An arginine on a target loop, held by two binder aspartates, marked one edge of an otherwise largely hydrophobic site. The target was a 2OG-Fe dioxygenase family protein from Bacillales.

Target sequence: MNSRYQDVLRQEGYVKFQLADVFTDIHLEAELKAIGEAFDQLPVDAYAPEFNRYRRYSRAVILPRTGQVEWLPNTVDAAGQPVQEYFQGPYNPEYAGSYRRFPPLSEKIKANRLVERIIQFDFCQTFWDERDILLPVHVGVHFVKLKVETDEDEAVSSPNCLHQDGEPFTFVHLIRRKNVTGGVNTIAEPACAGRLPHEIKAESVRASFTLKDSLESYGVCDQKVSHYVSPVKKGSEDAAGERSAILIDFQPTVVAPLEQS

Starting minibinder: EAELKRLLAELKAAYQKWAESGSLDDFEAYVAKEEEIIEKILEEGASDEFKDEFGNFAMQAMLANIEYFRPLEAVRERRRRRRNGEDN

Modelled complex:
């Protein structure tokens, strides 16, 4: 098992790394190209059409002992379209305590070997009480693109403040960044949740960085830090700006009865 | 270990009964047995082979019954709202 960053994640609450240093296979280029094409085809995030955000989401489970990943089936919306339901925990001020329905990742992406390897690698960096890993662990996989066409456009991540998501672990993997400013990550003390980086003391900031290269990544242990990504604006080139990333979160699963209302 | 194998057989039987009836009582009996196995493993340990068999069964049950398997935070929030009367 490749747990290269687990101790750092446990001790610091966050870790930066480059997946290209982890995966040295020749097939990485072909699989990464397929991922980039999937980002080109992302639909508008219906919950944030004015924020220039494009999104797909799918749920999976991972067996902690073997690393076996199985994608959960889609459900359908009222129009008969396949969807995946994302539950937003109470700690996120946007959509807290509710479900959002997103279009699923394609079957081609669910079969992409690099996506599977990223999920498995990220899981190996996590740490759990033994009780939480005797059953399969829930995996949320998000493809999120921010795209800005004009100098007046701004793309905003959700939420637009330092926050904790409620899922024990979240990982972010940059796929593409071109002709943008902003998208600056801040890692801070948990008590800073709800504030912007300029509203907190410098000693409360644990890290500030911008992901720049493809597959450049970070992970957080949600209860040990708060985290933030600043808005994205178009850069100086005469071309559209883009910031595209895969987000992967992990949390325990539970079995609960169907609601009878 | 022999006790764990017995408990797993009982879990599979509880699952089958729940799958046939769809009743809340049978679902809760299934959950209770799953928790009993977890507690036994935590108290006494288990072989890797048993943990793999248990985990794989749980995964297959999840895949077949996705509407019953939820993220932990969703279940906690639903229970909080019911206690506080916030569901309408």
């Amino acid at each position: 098992m490749n747990s290269r960053y687990q101790d750092v994640l446990r001790q610091e609450g966050y870790v930066k790394f480059q997946l290209a240093d982890v995966f040295t296979d020749i097939h990485l280029e072909a699989e990464l190209k397929a991922i980039g094409e999937a980002f080109d085809q992302l639909p508008v995030d219906a919950y944030a059409p004015e924020f220039n955000r494009y999104r797909r989401y799918s749920r999976a489970v991972i067996l902690p002992r073997t690393g076996q990943v199985e994608w959960l089936p889609n459900t359908v919306d009222a129009a008969g379209q396949p969807v995946q339901e994302y539950f937003q925990g109470p700690y996120n001020p946007e959509y807290a305590g509710s479900y959002r329905r997103f279009p699923p990742l394609s079957e081609k992406i669910k079969a992409n070997r690099l996506v599977e390897r990223i999920i498995q690698f990220d899981f190996c960096q996590t740490f759990w009480d033994e009780r939480d890993i005797l059953l399969p662990v829930h995996v949320g996989v998000h493809f999120v693109k921010l795209k800005v066409e004009t100098d007046e456009d701004e793309a905003v991540s959700s939420p637009n403040c330092l926050h904790q998501d409620g899922e024990p672990f979240t990982f972010v993997h940059l796929i593409r960044r071109k002709n943008v400013t902003g998208g600056v990550n801040t890692i801070a003390e948990p008590a800073c949740a709800g504030r912007l980086p300029h509203e907190i003391k410098a000693e409360s900031v644990r890290a500030s960085f911008t992901l720049k290269d493809s597959l450049e990544s970070y992970g957080v242990c949600d209860q040990k830090v708060s985290h933030y990504v600043s808005p994205v604006k178009k850069g100086s080139e005469d071309a559209a700006g883009e910031r595209s990333a895969i987000l992967i979160d992990f949390q325990p699963t539970v079995v609960a009865p169907l609601e009878q209302s | 270990e022999a006790e764990l194998k017995r408990l797993l057989a009982e879990l599979k039987a509880a699952y089958q009964k729940w799958a046939e009836s769809g009743s809340l009582d049978d679902f809760e009996a299934y959950v209770a047995k799953e928790e009993e196995i977890i507690e036994k493993i935590l108290e006494e340990g288990a072989s890797d082979e048993f943990k793999d068999e248990f985990g794989n069964f749980a995964m297959q049950a999840m895949l077949a019954n996705i509407e019953y398997f939820r993220p932990l935070e969703a279940v906690r929030e639903r229970r909080r709202r019911r206690r506080n009367g916030e569901d309408n």

All structures and binding outcomes here were computed predictions, not measurements.

## Variant 1: E39W and L72V

E39W with L72V left predicted binding about the same. Binder helix 2 lost its salt bridge from E39 to target R131, and tryptophan found no lasting partner. In helix 4, the shorter V72 lost target V254 but kept its backbone hydrogen bond to P252, which needs no particular side chain.

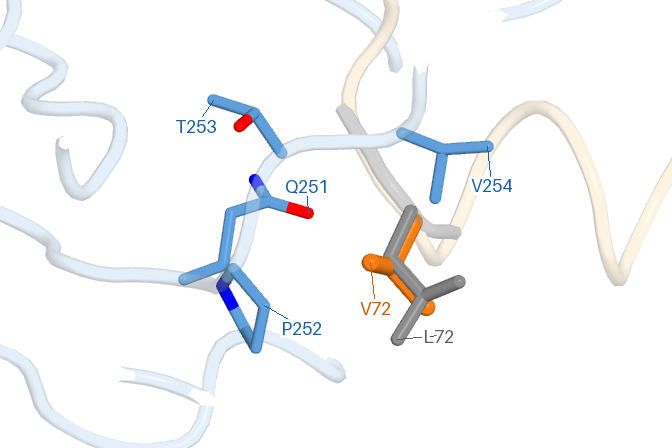
L72V near target P252 and V254, with the old side chain gray, the new one orange and target residues blue. Each close-up shows one of several predicted models, with close polar atoms joined by dashes; the text goes by what most predictions agree on, which may be fewer bonds.

## Variant 2: E49A

E49A had a neutral predicted effect. Neither glutamate nor alanine at this helix 3 position made steady contact with the target, which probably explains why the charge was dispensable.

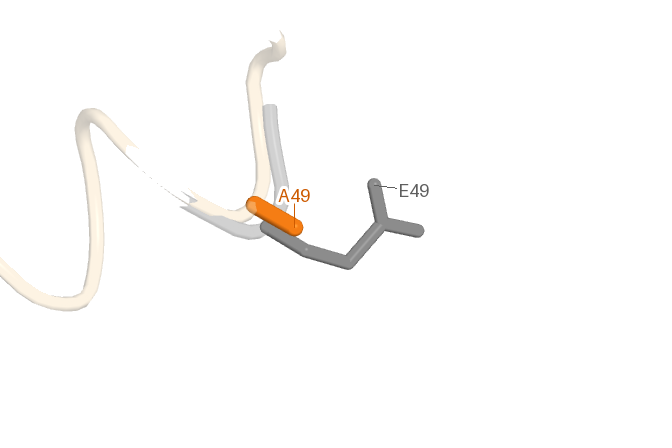
E49A, with no target residue near enough to show.

## Variant 3: K51E and E73D

K51E with E73D roughly matched the starting design in silico. Reversing the charge in helix 3 broke a salt bridge to target E130, though E51 still lay against the loop arginine, R65. In helix 4, D73 exchanged packing against target F87 for a backbone hydrogen bond to Q251, possibly an even trade.

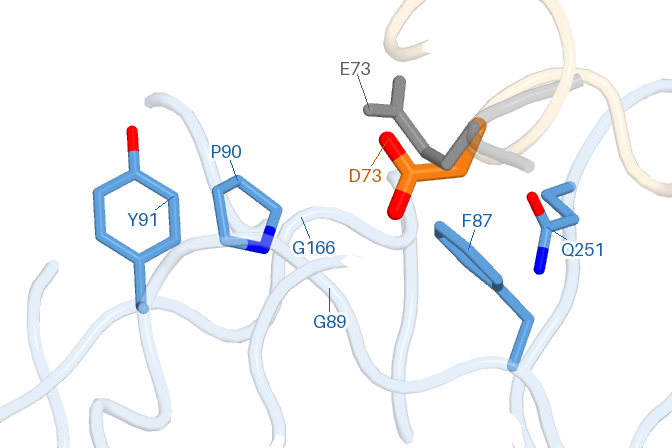
E73D near target F87 and Q251.

## Variant 4: F27P and R70S

F27P with R70S was predicted to bind about as well as the start. In helix 2, F27 had covered target V255, A256 and P257, whereas proline only grazed V255. In helix 4, S70 kept the backbone hydrogen bond to target V254 and added a bond to the A256 backbone, perhaps offsetting that loss.

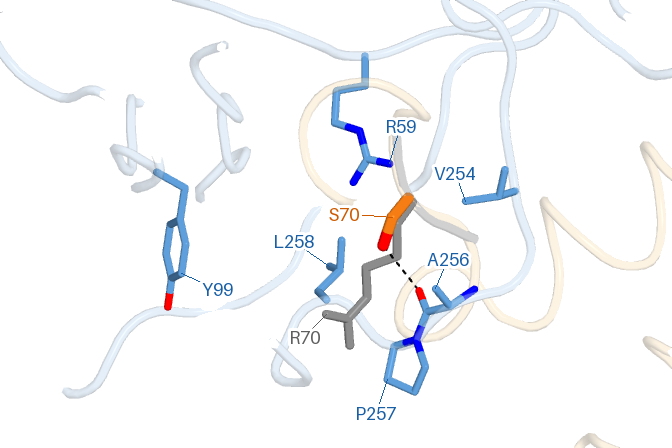
R70S near target V254 and A256.

## Variant 5: I41V and D48S

I41V and D48S together made no clear predicted difference. The smaller V41 in helix 2 still reached target L134. In helix 3, S48 replaced the salt bridge to target R65 with a hydrogen bond, so both positions retained their partners.

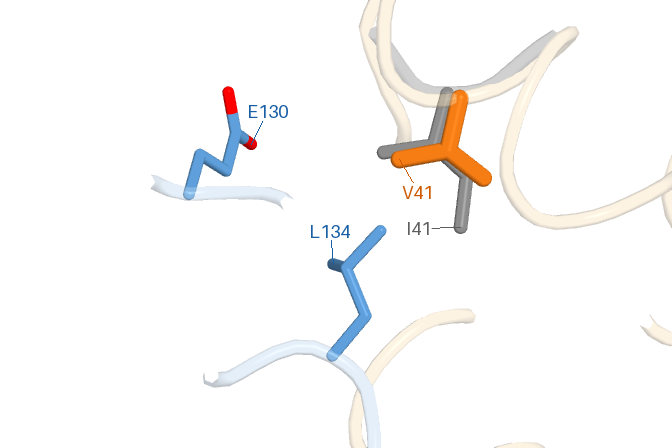
I41V beside target E130 and L134.

## Variant 6: G55A and R79F

G55A with R79F outperformed the start in silico and became the best design so far. In helix 4, R79 had lacked a steady partner, while phenylalanine settled against target W128, D132, P168 and P252, a mostly nonpolar patch suited to an aromatic ring. A55 in helix 3, like glycine, only brushed target L63, L134 and P136. The binder also shifted, and neither change could be credited alone.

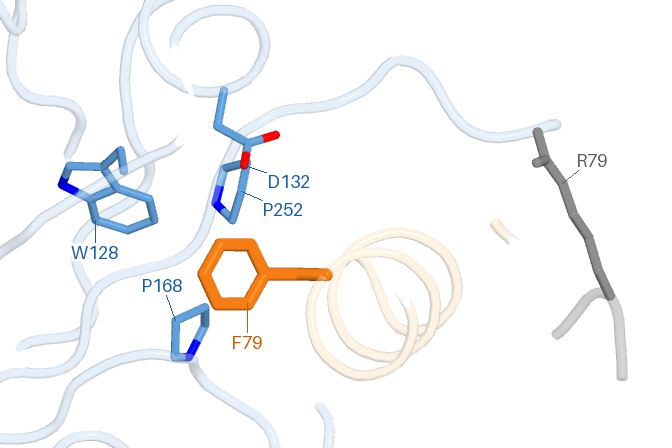
R79F among target W128, D132, P168 and P252, with the old binder overlaid on the new pose.

## Variant 7: I41M and D48F

Adding I41M and D48F had no appreciable predicted effect. Although the binder moved, methionine preserved the hydrophobic contact with target L134. F48 rested against target R65 without a salt bridge, again suggesting that this position did not need a charge.

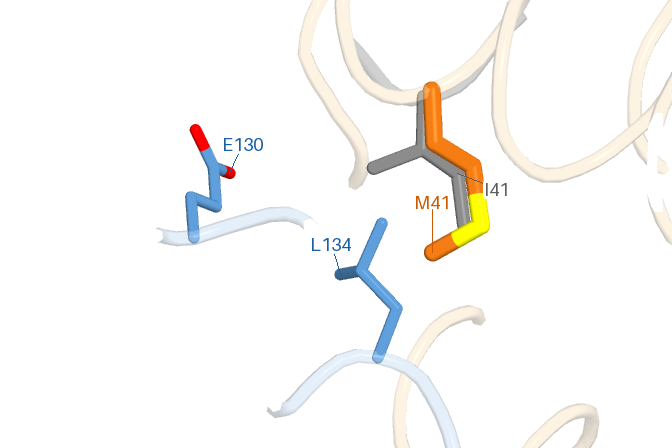
I41M beside target E130 and L134.

## Variant 8: R70H and R80Y

R70H with R80Y performed about level with the best design so far in silico. Binder R70 had by now paired with target E85 and touched L258. In a shifted pose, histidine instead hydrogen-bonded to target Y99 and, through its backbone, V254, which may have compensated. Further along helix 4, Y80 lost the arginine's contact with target Y91.

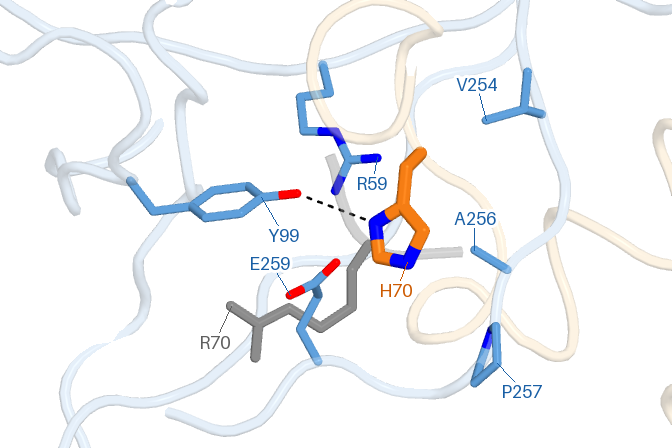
R70H near target Y99 and V254, with the old binder overlaid on the new pose.

## Variant 9: F79N and R80M

The predicted effect of F79N with R80M was neutral. Asparagine gave up the whole target patch around W128 and P168, and methionine lost target Y91. The contacts did not explain this tolerance, which cast doubt on the ring as the source of variant 6's gain.

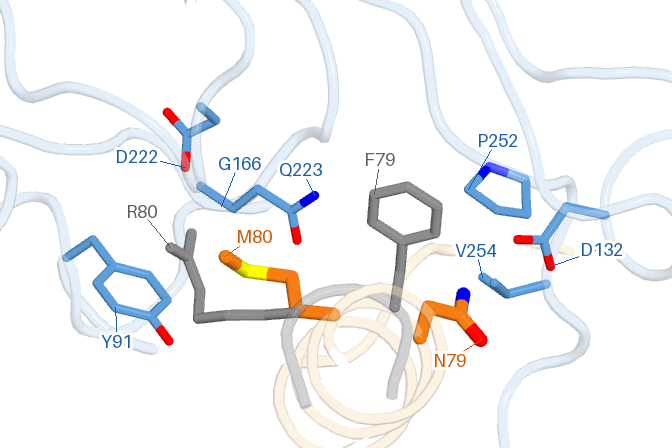
F79N and R80M near target Y91, D132 and P252.

## Variant 10: V75L and F79W

V75L with F79W was predicted to bind neither better nor worse. In helix 4, L75 kept valine's contact with target V254. The bulkier W79 retained target P168 and reached Q223 but left W128, D132 and P252, so extra hydrophobic bulk brought no apparent benefit.

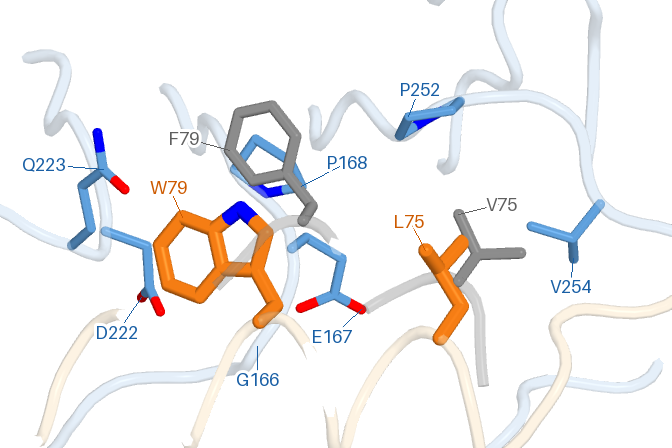
F79W and V75L near target P168, Q223 and V254, with the old binder overlaid on the new pose.

## Variant 11: A64S and E73Y

The predicted effect of A64S with E73Y was positive, and both changes were carried forward. Binder E73 had touched target F87 and P90, while tyrosine kept only F87, plausibly a better match between two aromatic side chains. Position 64 in helix 3 had no steady target contact before or after.

The binder also repositioned, bringing its F69 against target L72 and H138 while its K51 lost the salt bridge to E130. The gain could have come from either change or from this wider rearrangement.

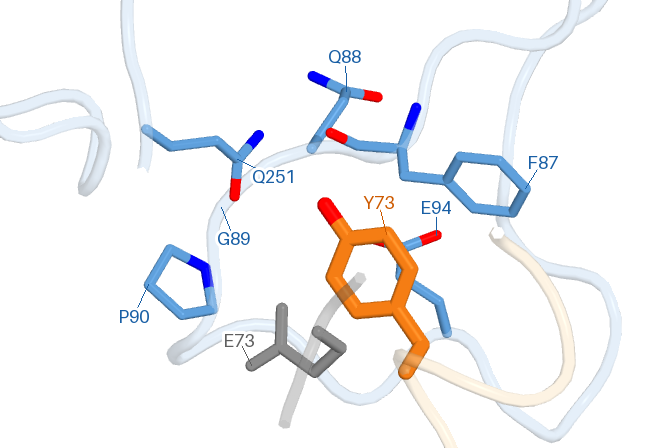
E73Y near target F87 and P90.

## Variant 12: I66T

I66T was predicted to bind better and joined the best design so far. In the binder loop before helix 4, isoleucine had touched target P73 and T75, whereas threonine touched only P73. A smaller, more polar side chain may have suited this partly polar stretch, though the contacts alone did not account for the gain.

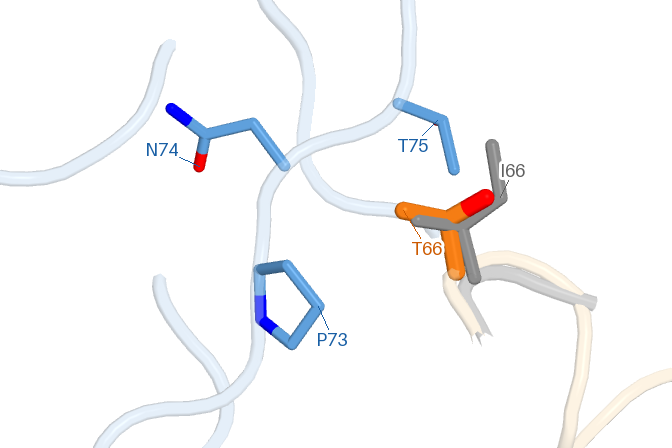
I66T beside target P73, N74 and T75.

## Variant 13: A55G and E67D

A55G with E67D left predicted binding essentially unchanged. The restored glycine skimmed target L63, L134 and P136 just as alanine had, so the methyl group did not appear essential at this stage. In the binder loop, the shorter D67 withdrew from the like charge of target E85, with no evident reward.

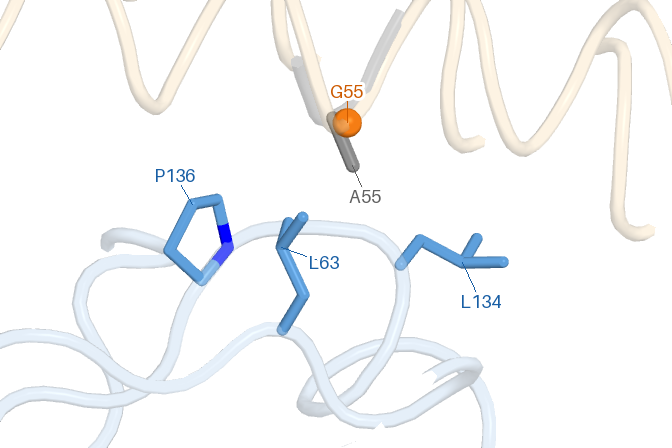
A55G near target L63, L134 and P136.

## Variant 14: E67M and R70S

E67M with R70S underperformed the best design so far in silico. Methionine removed the like-charge approach to target E85 but found no partner. Serine lost the arginine's salt bridge to E85 and its packing against target Y99, keeping only a faint contact with R59, though it also escaped the positive charge of R101.

Losing R70's contacts was a plausible cause, yet serine and histidine had been tolerated there in variants 4 and 8. The arginine may have mattered only in the later pose, or E67M may have contributed.

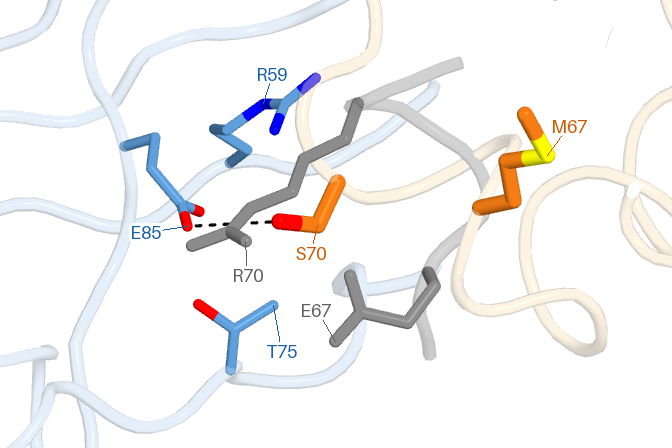
R70S and E67M near target R59, T75 and E85, with the old binder overlaid on the new pose.

## The best design and what the target favored

Variant 12 was best overall, carrying G55A, A64S, I66T, E73Y and R79F, and was predicted to bind far better than the start.

Final sequence: EAELKRLLAELKAAYQKWAESGSLDDFEAYVAKEEEIIEKILEEGASDEFKDEFANFAMQAMLSNTEYFRPLYAVRERFRRRRNGEDN

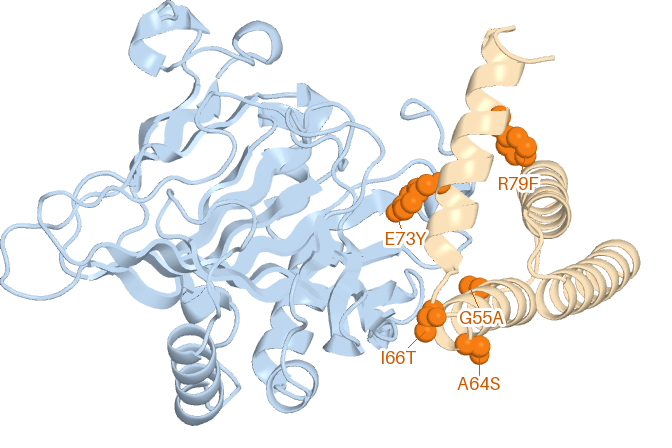
The final complex, with the target pale blue, the binder pale orange and side chains that differ from the start as orange spheres.

The confidently modelled interface rested on hydrophobic positions that went largely untested. Binder V31, I38, I41, L42 and F54 covered target L134, L135, V254 and V255, while M59, M62, L63 and F69 spanned V61, L63, L72, P136 and H138. Binder D48 and D52 paired with target R65, E35 with R131, and R70 with E85. Binder R76 hydrogen-bonded to the target backbone at P252 and V254.

The predictions favored this framework with threonine at binder position 66 and an aromatic Y73, accompanied by S64, against target F87. They favored A55 and F79 as a pair, although neither appeared indispensable and F79 ended up against target V255. Position 41 accepted several nonpolar side chains, position 48 needed no charge, and added bulk at 75 and 79 offered nothing. The combination to avoid in the final pose was methionine at 67 with serine at 70, which left target E85 without its arginine partner.